# Fitting a nanobody to a DUF448 domain

The target, a DUF448 domain-containing protein from a Candidatus Rokubacteria bacterium, poses a problem of mixed chemistry. Small hydrophobic side chains lie among charged ones on a helix, with strands and a C-terminal tail nearby. A binder must cover the nonpolar surface without stranding the charges. None of these binders has been made or tested, and all structures and outcomes are computed.

Target sequence: MKREPRRTCLGCRRARPKQTLVRLVRGRDGVVVTDSRGVVGGRGAWVCPDDPCLARALSRARLTHAFRRPCEASAELAVVVRAVARRGVGAPPCEVSL

Starting nanobody: QVQLVESGGGLVQAGGSLRLSCVVSGSTSSNNYLGWYRQAPGKQRELVAAIVLGTIKEYVDSVKGRFTISKDNAKKTVYLQMNSLKPEDTADYFCNLFNVYDSSNRVWGQGTQVTVSS

Predicted structure:
């Protein structure tokens, strides 16, 4: 039996298998982005890609608390997190046709 | 270097339709987010619709069923079909492209004005 690493979702505050979550990181400009490939160093936060969890997790207050620094969440962050999860955590980005 | 040019805006009666176009110049295989945003006077810019990771379409609730985002690779163009327009849809409309894994160099167009009269 394989034991999966677990992380706490910033939204629901429950421990979940890491592969079911999307990793968020704080950029140098304070804007929170996804890092589903795990290539960005530094403090991360984790979130279920479910609408209730995203609504709770992606507030400025919740992110600022998690990263211990002022944060901004772009309007599309929830949309991007859901899309990344649909493609699979750690999967390479799809080819963009434009 | 990628540039975006929006067009198709104008004045339209409530209940009418418009199709916005965003022509992408320059080539980049790394842009995997294509979004339409709008900004009414005195308000913050808000997301309207997006194509994410090449195929996943998302809409804000207020436009679901009325607006459709699409793309035409041959014309390097992203479209926003806007049906059943309401006065509340009046705004400047902007398209935006970036890579969801590296958003530091977002590309914005100049915008195209949509005015919906009652």
């Amino acid at each position: 039996m394989k034991r999966e690493p677990r992380r706490t979702c910033l939204g629901c505050r429950r421990a979940r298998p890491k592969q079911t979550l999307v990793r968020l990181v704080r950029g140098r400009d304070g804007v929170v982005v996804t890092d589903s490939r795990g290539v960005v160093g530094g403090r991360g936060a984790w979130v279920c890609p479910d609408d209730p969890c995203l609504a709770r997790a992606l507030s400025r207050a919740r992110l600022t608390h998690a990263f211990r620094r002022p944060c901004e969440a772009s309007a599309e962050l929830a949309v991007v997190v859901r899309a990344v999860a649909r493609r699979g955590v750690g999967a390479p980005p799809c080819e963009v046709s434009l | 270097q990628v540039q975006l040019v929006e067009s198709g805006g104008g004045l339209v009666q409530a209940g009418g339709s418009l199709r916005l176009s965003c022509v992408v110049s320059g080539s980049t295989s790394s842009n995997n987010y294509l979004g339409w945003y709008r900004q009414a006077p005195g308000k913050q810019r808000e997301l309207v619709a997006a194509i994410v990771l090449g195929t996943i379409k998302e809409y804000v609730d207020s436009v679901k069923g009325r607006f459709t985002i699409s793309k035409d690779n041959a014309k390097k163009t992203v479209y926003l079909q806007m049906n059943s327009l309401k006065p509340e849809d009046t705004a400047d409309y902007f398209c935006n492209l970036f890579n969801v894994y590296d958003s530091s160099n977002r590309v914005w167009g100049q915008g195209t004005q949509v005015t919906v009269s009652s």

Numbering runs sequentially along each chain rather than following an antibody scheme. Initially, the binder's CDR1 loop meets the target's tail and helix, while CDR2 covers helix residues from Val79 to Arg87. In CDR3, Phe98 and Arg106 engage target Glu76. Each trial modifies the current lead, the best design so far.

## Trial 1

The S30R, N31E and R106N changes are predicted to compromise affinity for the target. Binder Ser30 and Asn31 only graze target Val96, whereas Arg106 forms a salt bridge with Glu76 that neutral asparagine cannot replace. The variant has no reliable pose, so that explanation is tentative.

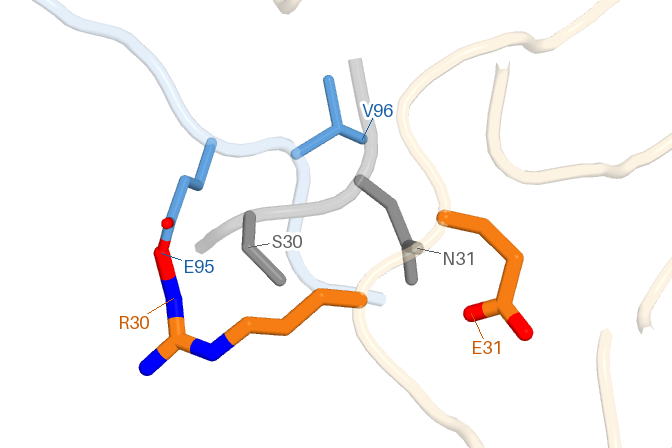
S30R and N31E near target Glu95 and Val96, with old side chains gray, new ones orange and target residues blue. Only one of the repeated predictions is pictured each time, with dashes for its possible hydrogen bonds; a bond that most other predictions lack is treated as absent in the text.

## Trial 2

Y33L and V100I in the binder are expected to raise affinity. In CDR1, Leu33 keeps tyrosine's contact with target Glu76 but loses Val80. In CDR3, Ile100 stays against Val80 without valine's backbone hydrogen bond to Thr34. The gain may arise elsewhere, as binder Thr28 now packs against target Leu98 and hydrogen-bonds to its backbone. Both changes carry forward.

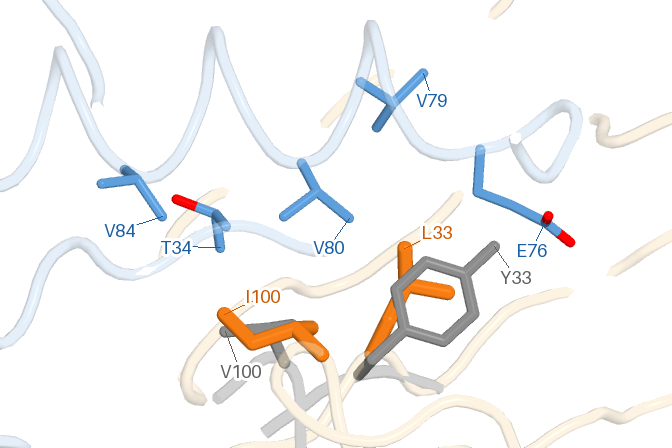
V100I and Y33L beside target Thr34, Glu76 and Val80.

## Trial 3

The S29L, S104N variant's affinity is estimated to be lower than that of the current lead. These positions skim target Leu98 and Asp29, respectively, before and after. The larger side chains gain nothing, and binder Thr28 loses its packing on Leu98.

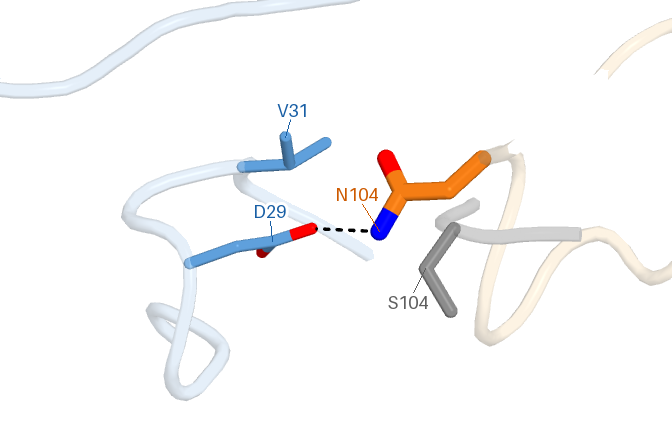
S104N near target Asp29 and Val31.

## Trial 4

Under S103V and R106W, predicted affinity moves sharply downward. Binder Ser103 hardly reaches the target's Val31 and Val33, but Arg106 supplies a countercharge to Glu76, which tryptophan lacks. With no dependable pose, the two effects cannot be separated.

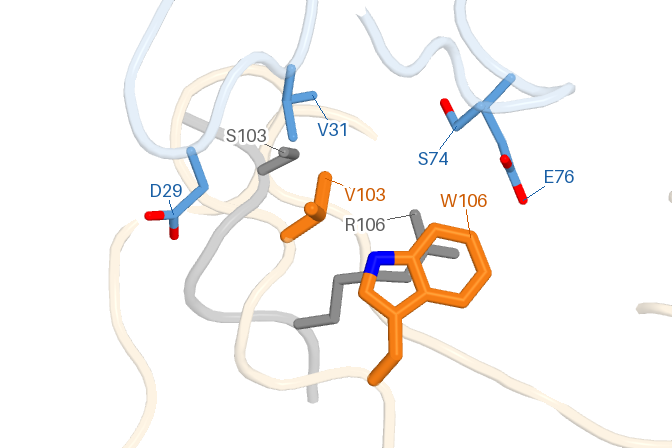
S103V and R106W with target Asp29, Val31, Ser74 and Glu76.

## Trial 5

Given L53I, K57T and S103A, modelled binding drops. Ile53 packs against target Arg87 and Pro93, and Ala103 remains peripheral. However, the backbone hydrogen bonds from binder positions 53 and 57 to target Arg87 and Arg86 both disappear, suggesting that CDR2 sits less snugly on the helix.

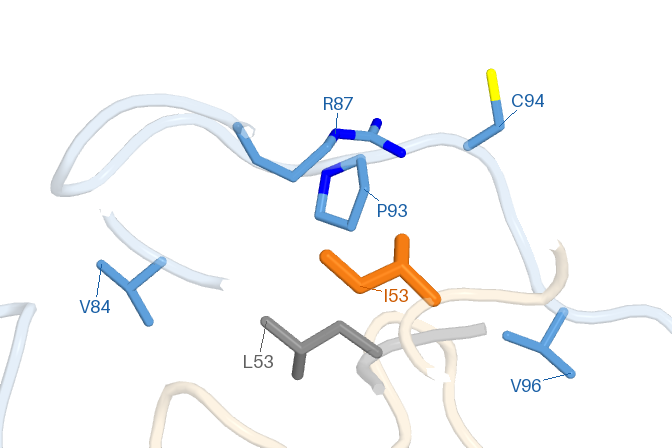
L53I among target Val84, Arg87 and Pro93.

## Trial 6

With L33F and S103F, the binder's predicted hold on the target tightens. Phe33 extends leucine's contact with target Glu76 to Val79 and Val80. Phe103 packs on Val31, Val33 and Ser74, where serine made only glancing contacts. Both rings plausibly bury exposed valine surface. Binder Leu53 also reaches target Val84, and Asp102 pairs with target Arg28. This becomes the current lead.

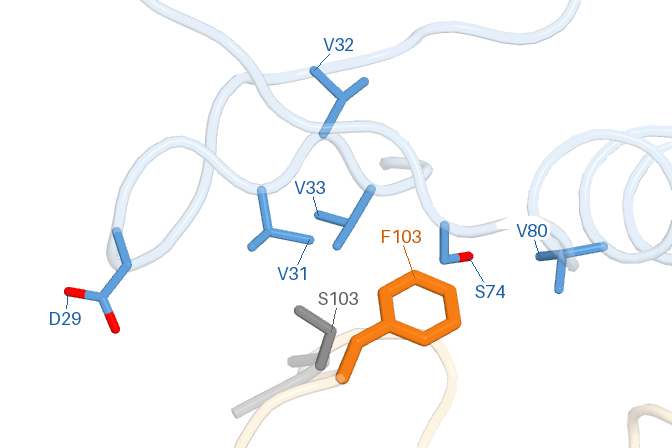
S103F beside target Val31, Val33 and Ser74.

## Trial 7

The S29E, S30N and F103E changes boost computed affinity. Binder positions 29 and 30 remain marginal, both now brushing target Ser97. Glu103 trades the ring's packing for a hydrogen bond to target Ser74, so this spot apparently accepts polar chemistry too. Binder Val24, Ile100 and Tyr101 gain packing on target Leu98, Thr34 and Arg37, respectively. No change can be credited alone, and all three are kept.

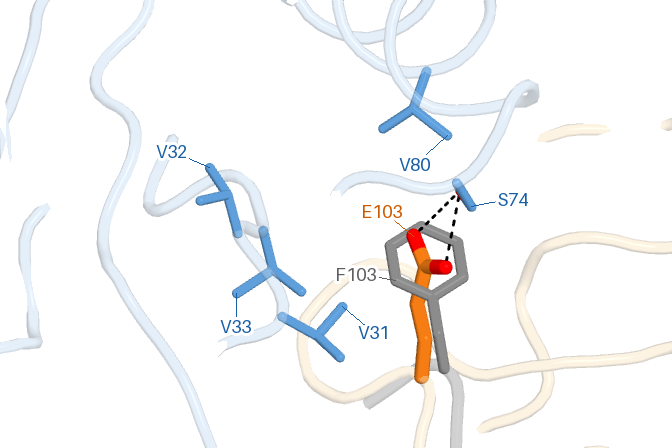
F103E near target Val31, Val33 and Ser74.

## Trial 8

I56M and F98L in the binder are expected to lower affinity. Met56 still covers target Ala83 and Arg87, and the new leucine still touches Glu76. Yet binder Phe33 loses target Val79 and Leu53 loses Val84. The original side chains may help position their neighbours.

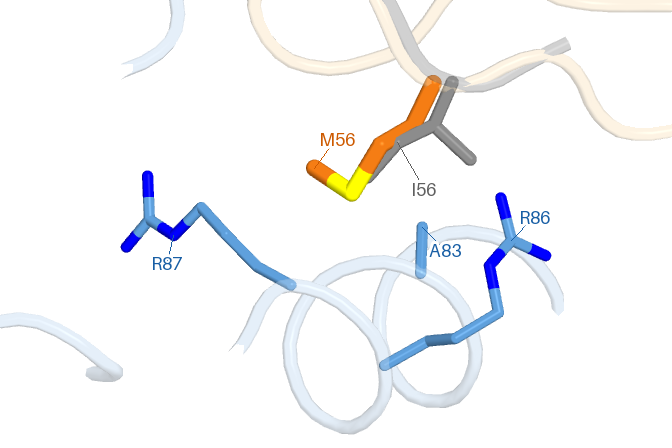
I56M against target Ala83, Arg86 and Arg87.

## Trial 9

The N31Y, F98E variant's affinity is estimated to be far below that of the current lead. Position 31, previously marginal, gains a backbone hydrogen bond to target Ser97. Binder Glu98, however, puts a carboxylate beside target Glu76 where a neutral ring packs in the lead. Repulsion is the likely cost.

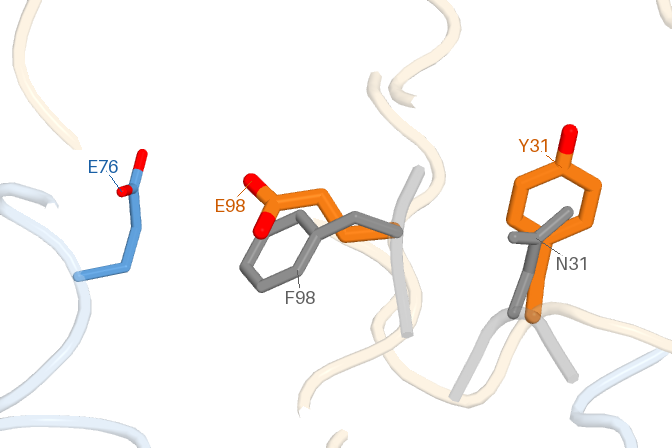
N31Y and F98E, shown with target Glu76.

## Trial 10

Under E58Q and Y101E, computed affinity moves downward. Gln58 gives up the salt bridge to target Arg86 and the packing on Val79. Glu101 gains a salt bridge to target Arg37 and keeps a hydrogen bond to Ser36, but loses tyrosine's packing and approaches negatively charged Asp35. The new ion pair apparently cannot repay these costs.

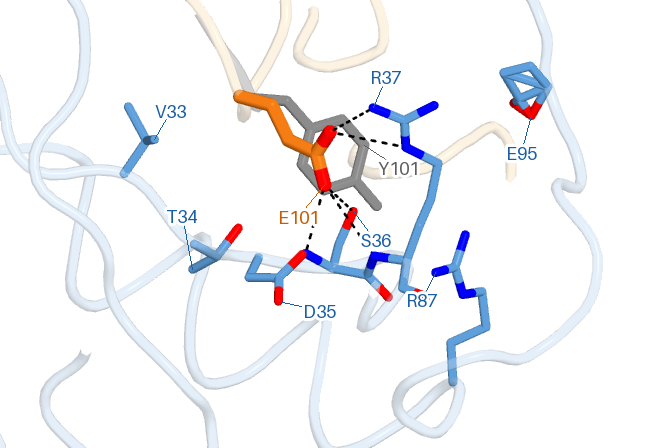
Y101E beside target Thr34, Asp35, Ser36 and Arg37.

## Trial 11

Given L53T, K57P and Y101F, predicted binding drops steeply. Thr53 replaces leucine's packing on target Val84 and Arg87 with a backbone hydrogen bond to Arg87, while Pro57 loses lysine's faint contact with Arg86. Phe101, lacking a hydroxyl, packs on target Ser36 without hydrogen-bonding to it. The pose shifts, and binder Ile56 loses its helix packing and Glu58 its salt bridge, perhaps because proline constrains the backbone.

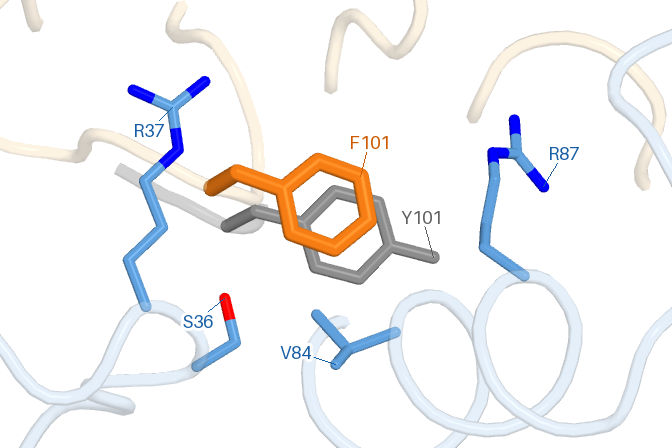
Y101F with target Ser36, Arg37, Val84 and Arg87, the old binder overlaid on the new pose.

## Trial 12

With L53R, L97N and I100Q, the modelled hold loosens greatly. Arg53 leaves target Val84 and Arg87 for a salt bridge with Glu95 and hydrogen bonds to Thr34 and Ser36. In CDR3, Asn97 surrenders leucine's packing on target Leu98, and Gln100 keeps Val80 but loses Thr34. Replacing three hydrophobic side chains probably costs more than the polar contacts return.

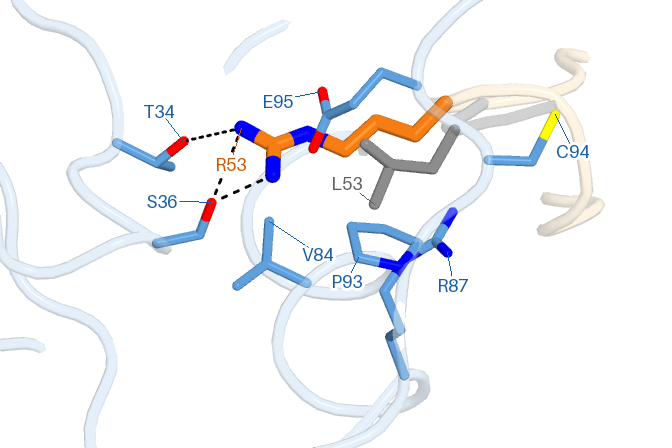
L53R among target Thr34, Ser36, Val84, Arg87 and Glu95.

## Trial 13

The L53A and E103D changes are predicted to compromise affinity severely. Ala53 makes a backbone hydrogen bond to target Arg87 but no longer packs on it or Val84. Asp103, one methylene shorter than glutamate, loses the hydrogen bond to target Ser74. Both side chains appear to lack the necessary reach.

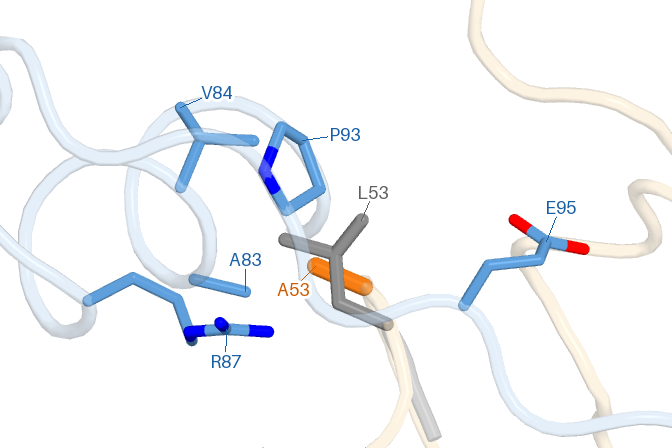
L53A near target Val84 and Arg87.

## Trial 14

T28I and D102E in the binder are expected to lower affinity. Isoleucine lacks threonine's hydroxyl, and the hydrogen bond to the backbone of target Leu98 disappears. Glu102 keeps its charge yet loses the salt bridge to target Arg28, suggesting that geometry matters too. The pose shifts, taking binder Glu103 off target Ser74 and toward like-charged Asp29.

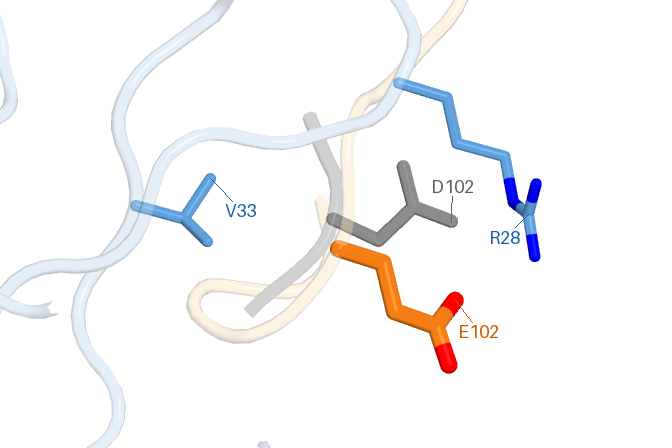
D102E near target Arg28 and Val33.

## Trial 15

The F98L, R106T variant's affinity is estimated to be lower than that of the current lead. Leucine keeps contact with target Glu76, but short, neutral Thr106 abandons the salt bridge. As in trial 8, F98L accompanies the loss of binder Phe33's packing on target Val79.

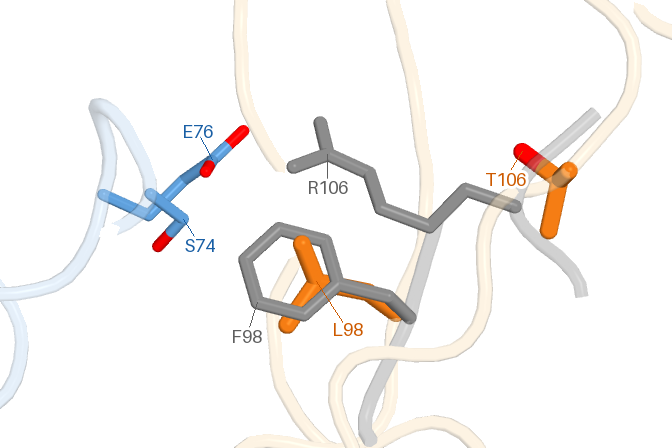
F98L and R106T near target Ser74 and Glu76.

## Trial 16

Under I56F, E58L and F98I, predicted affinity moves far downward. In the lead, these positions contact target Ala83, Arg86 and Glu76, respectively. Leucine cannot pair with arginine, and the other two changes reshape packed side chains, but no credible pose emerges to show which matters.

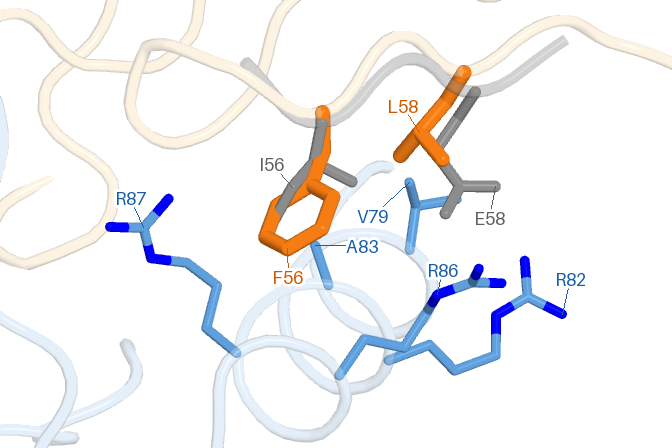
I56F and E58L with target Val79, Ala83, Arg86 and Arg87.

## Trial 17

Given L34M, D102S and E103S, computed binding drops. Met34 preserves packing on target Leu98. Ser102 forfeits the salt bridge to target Arg28, while Ser103 exchanges Ser74 for a hydrogen bond to Asp29 and packing on Val31. Binder Ile100 and Tyr101 also lose contacts, suggesting a less settled CDR3.

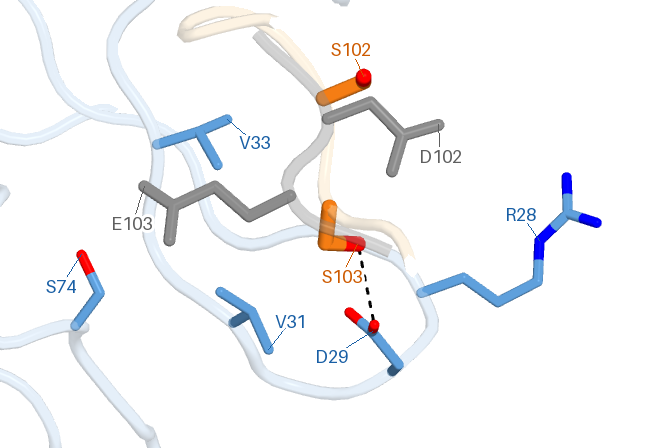
D102S and E103S near target Arg28, Asp29, Val31 and Ser74.

## Trial 18

With L53F and R106H, the predicted hold loosens markedly. Phe53 retains target Val84 and Arg87 and adds Ala83, so its contacts do not explain the decline. His106, shorter than arginine and mostly neutral, only grazes target Glu76, making the lost salt bridge the likelier cause.

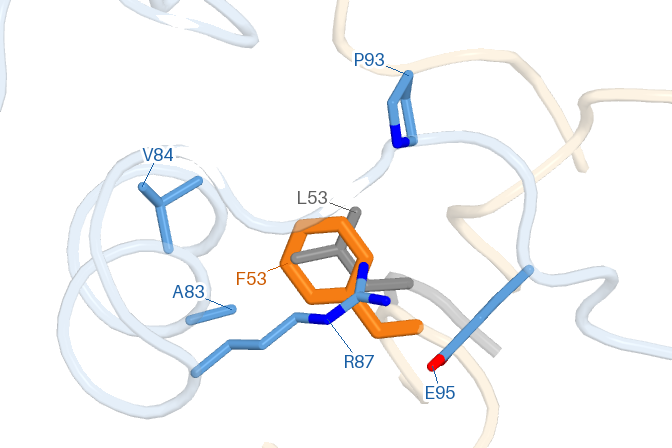
L53F against target Ala83, Val84 and Arg87.

## What the target wants from a binder

The best design comes from trial 7 and carries S29E, S30N, Y33F, V100I and S103E. Its modelled interface is confident, and it is predicted to bind far better than the starting nanobody.

Final sequence: QVQLVESGGGLVQAGGSLRLSCVVSGSTENNNFLGWYRQAPGKQRELVAAIVLGTIKEYVDSVKGRFTISKDNAKKTVYLQMNSLKPEDTADYFCNLFNIYDESNRVWGQGTQVTVSS

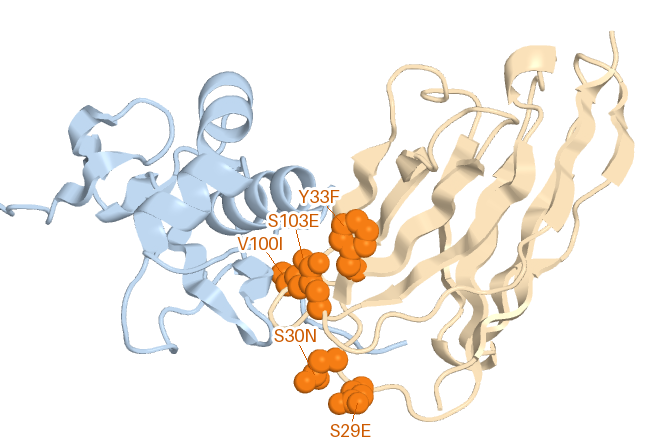
The final complex, with the target pale blue, the binder pale orange and side chains that differ from the start as orange spheres.

Because every trial combines changes, preferences at single positions are inferences. The predictions favor hydrophobic cover for the target's helix: binder Phe33 and Ile100 over Val80, Val52 and Ile56 over Ala83, and Leu53 against Val84 and Arg87. The target's terminal Leu98 suits nonpolar neighbours such as binder Val24, Leu34 and Leu97, with Thr28 bonding to its backbone.

Around this packing, the predictions favor polar partners of the proper length. Target Glu76 takes a salt bridge from binder Arg106, a hydrogen bond from Tyr37 and packing from Phe98. Binder Glu58 and Asp102 pair with target Arg86 and Arg28, while binder Tyr101 and Glu103 hydrogen-bond to target Ser36 and Ser74.

They argue against removing those salt bridges, placing acids beside target Glu76 or Asp35, and trading hydrophobic cover for small or polar side chains at binder position 53. Every design that replaces Arg106, Phe98 or Leu53 is predicted to bind less well than its parent.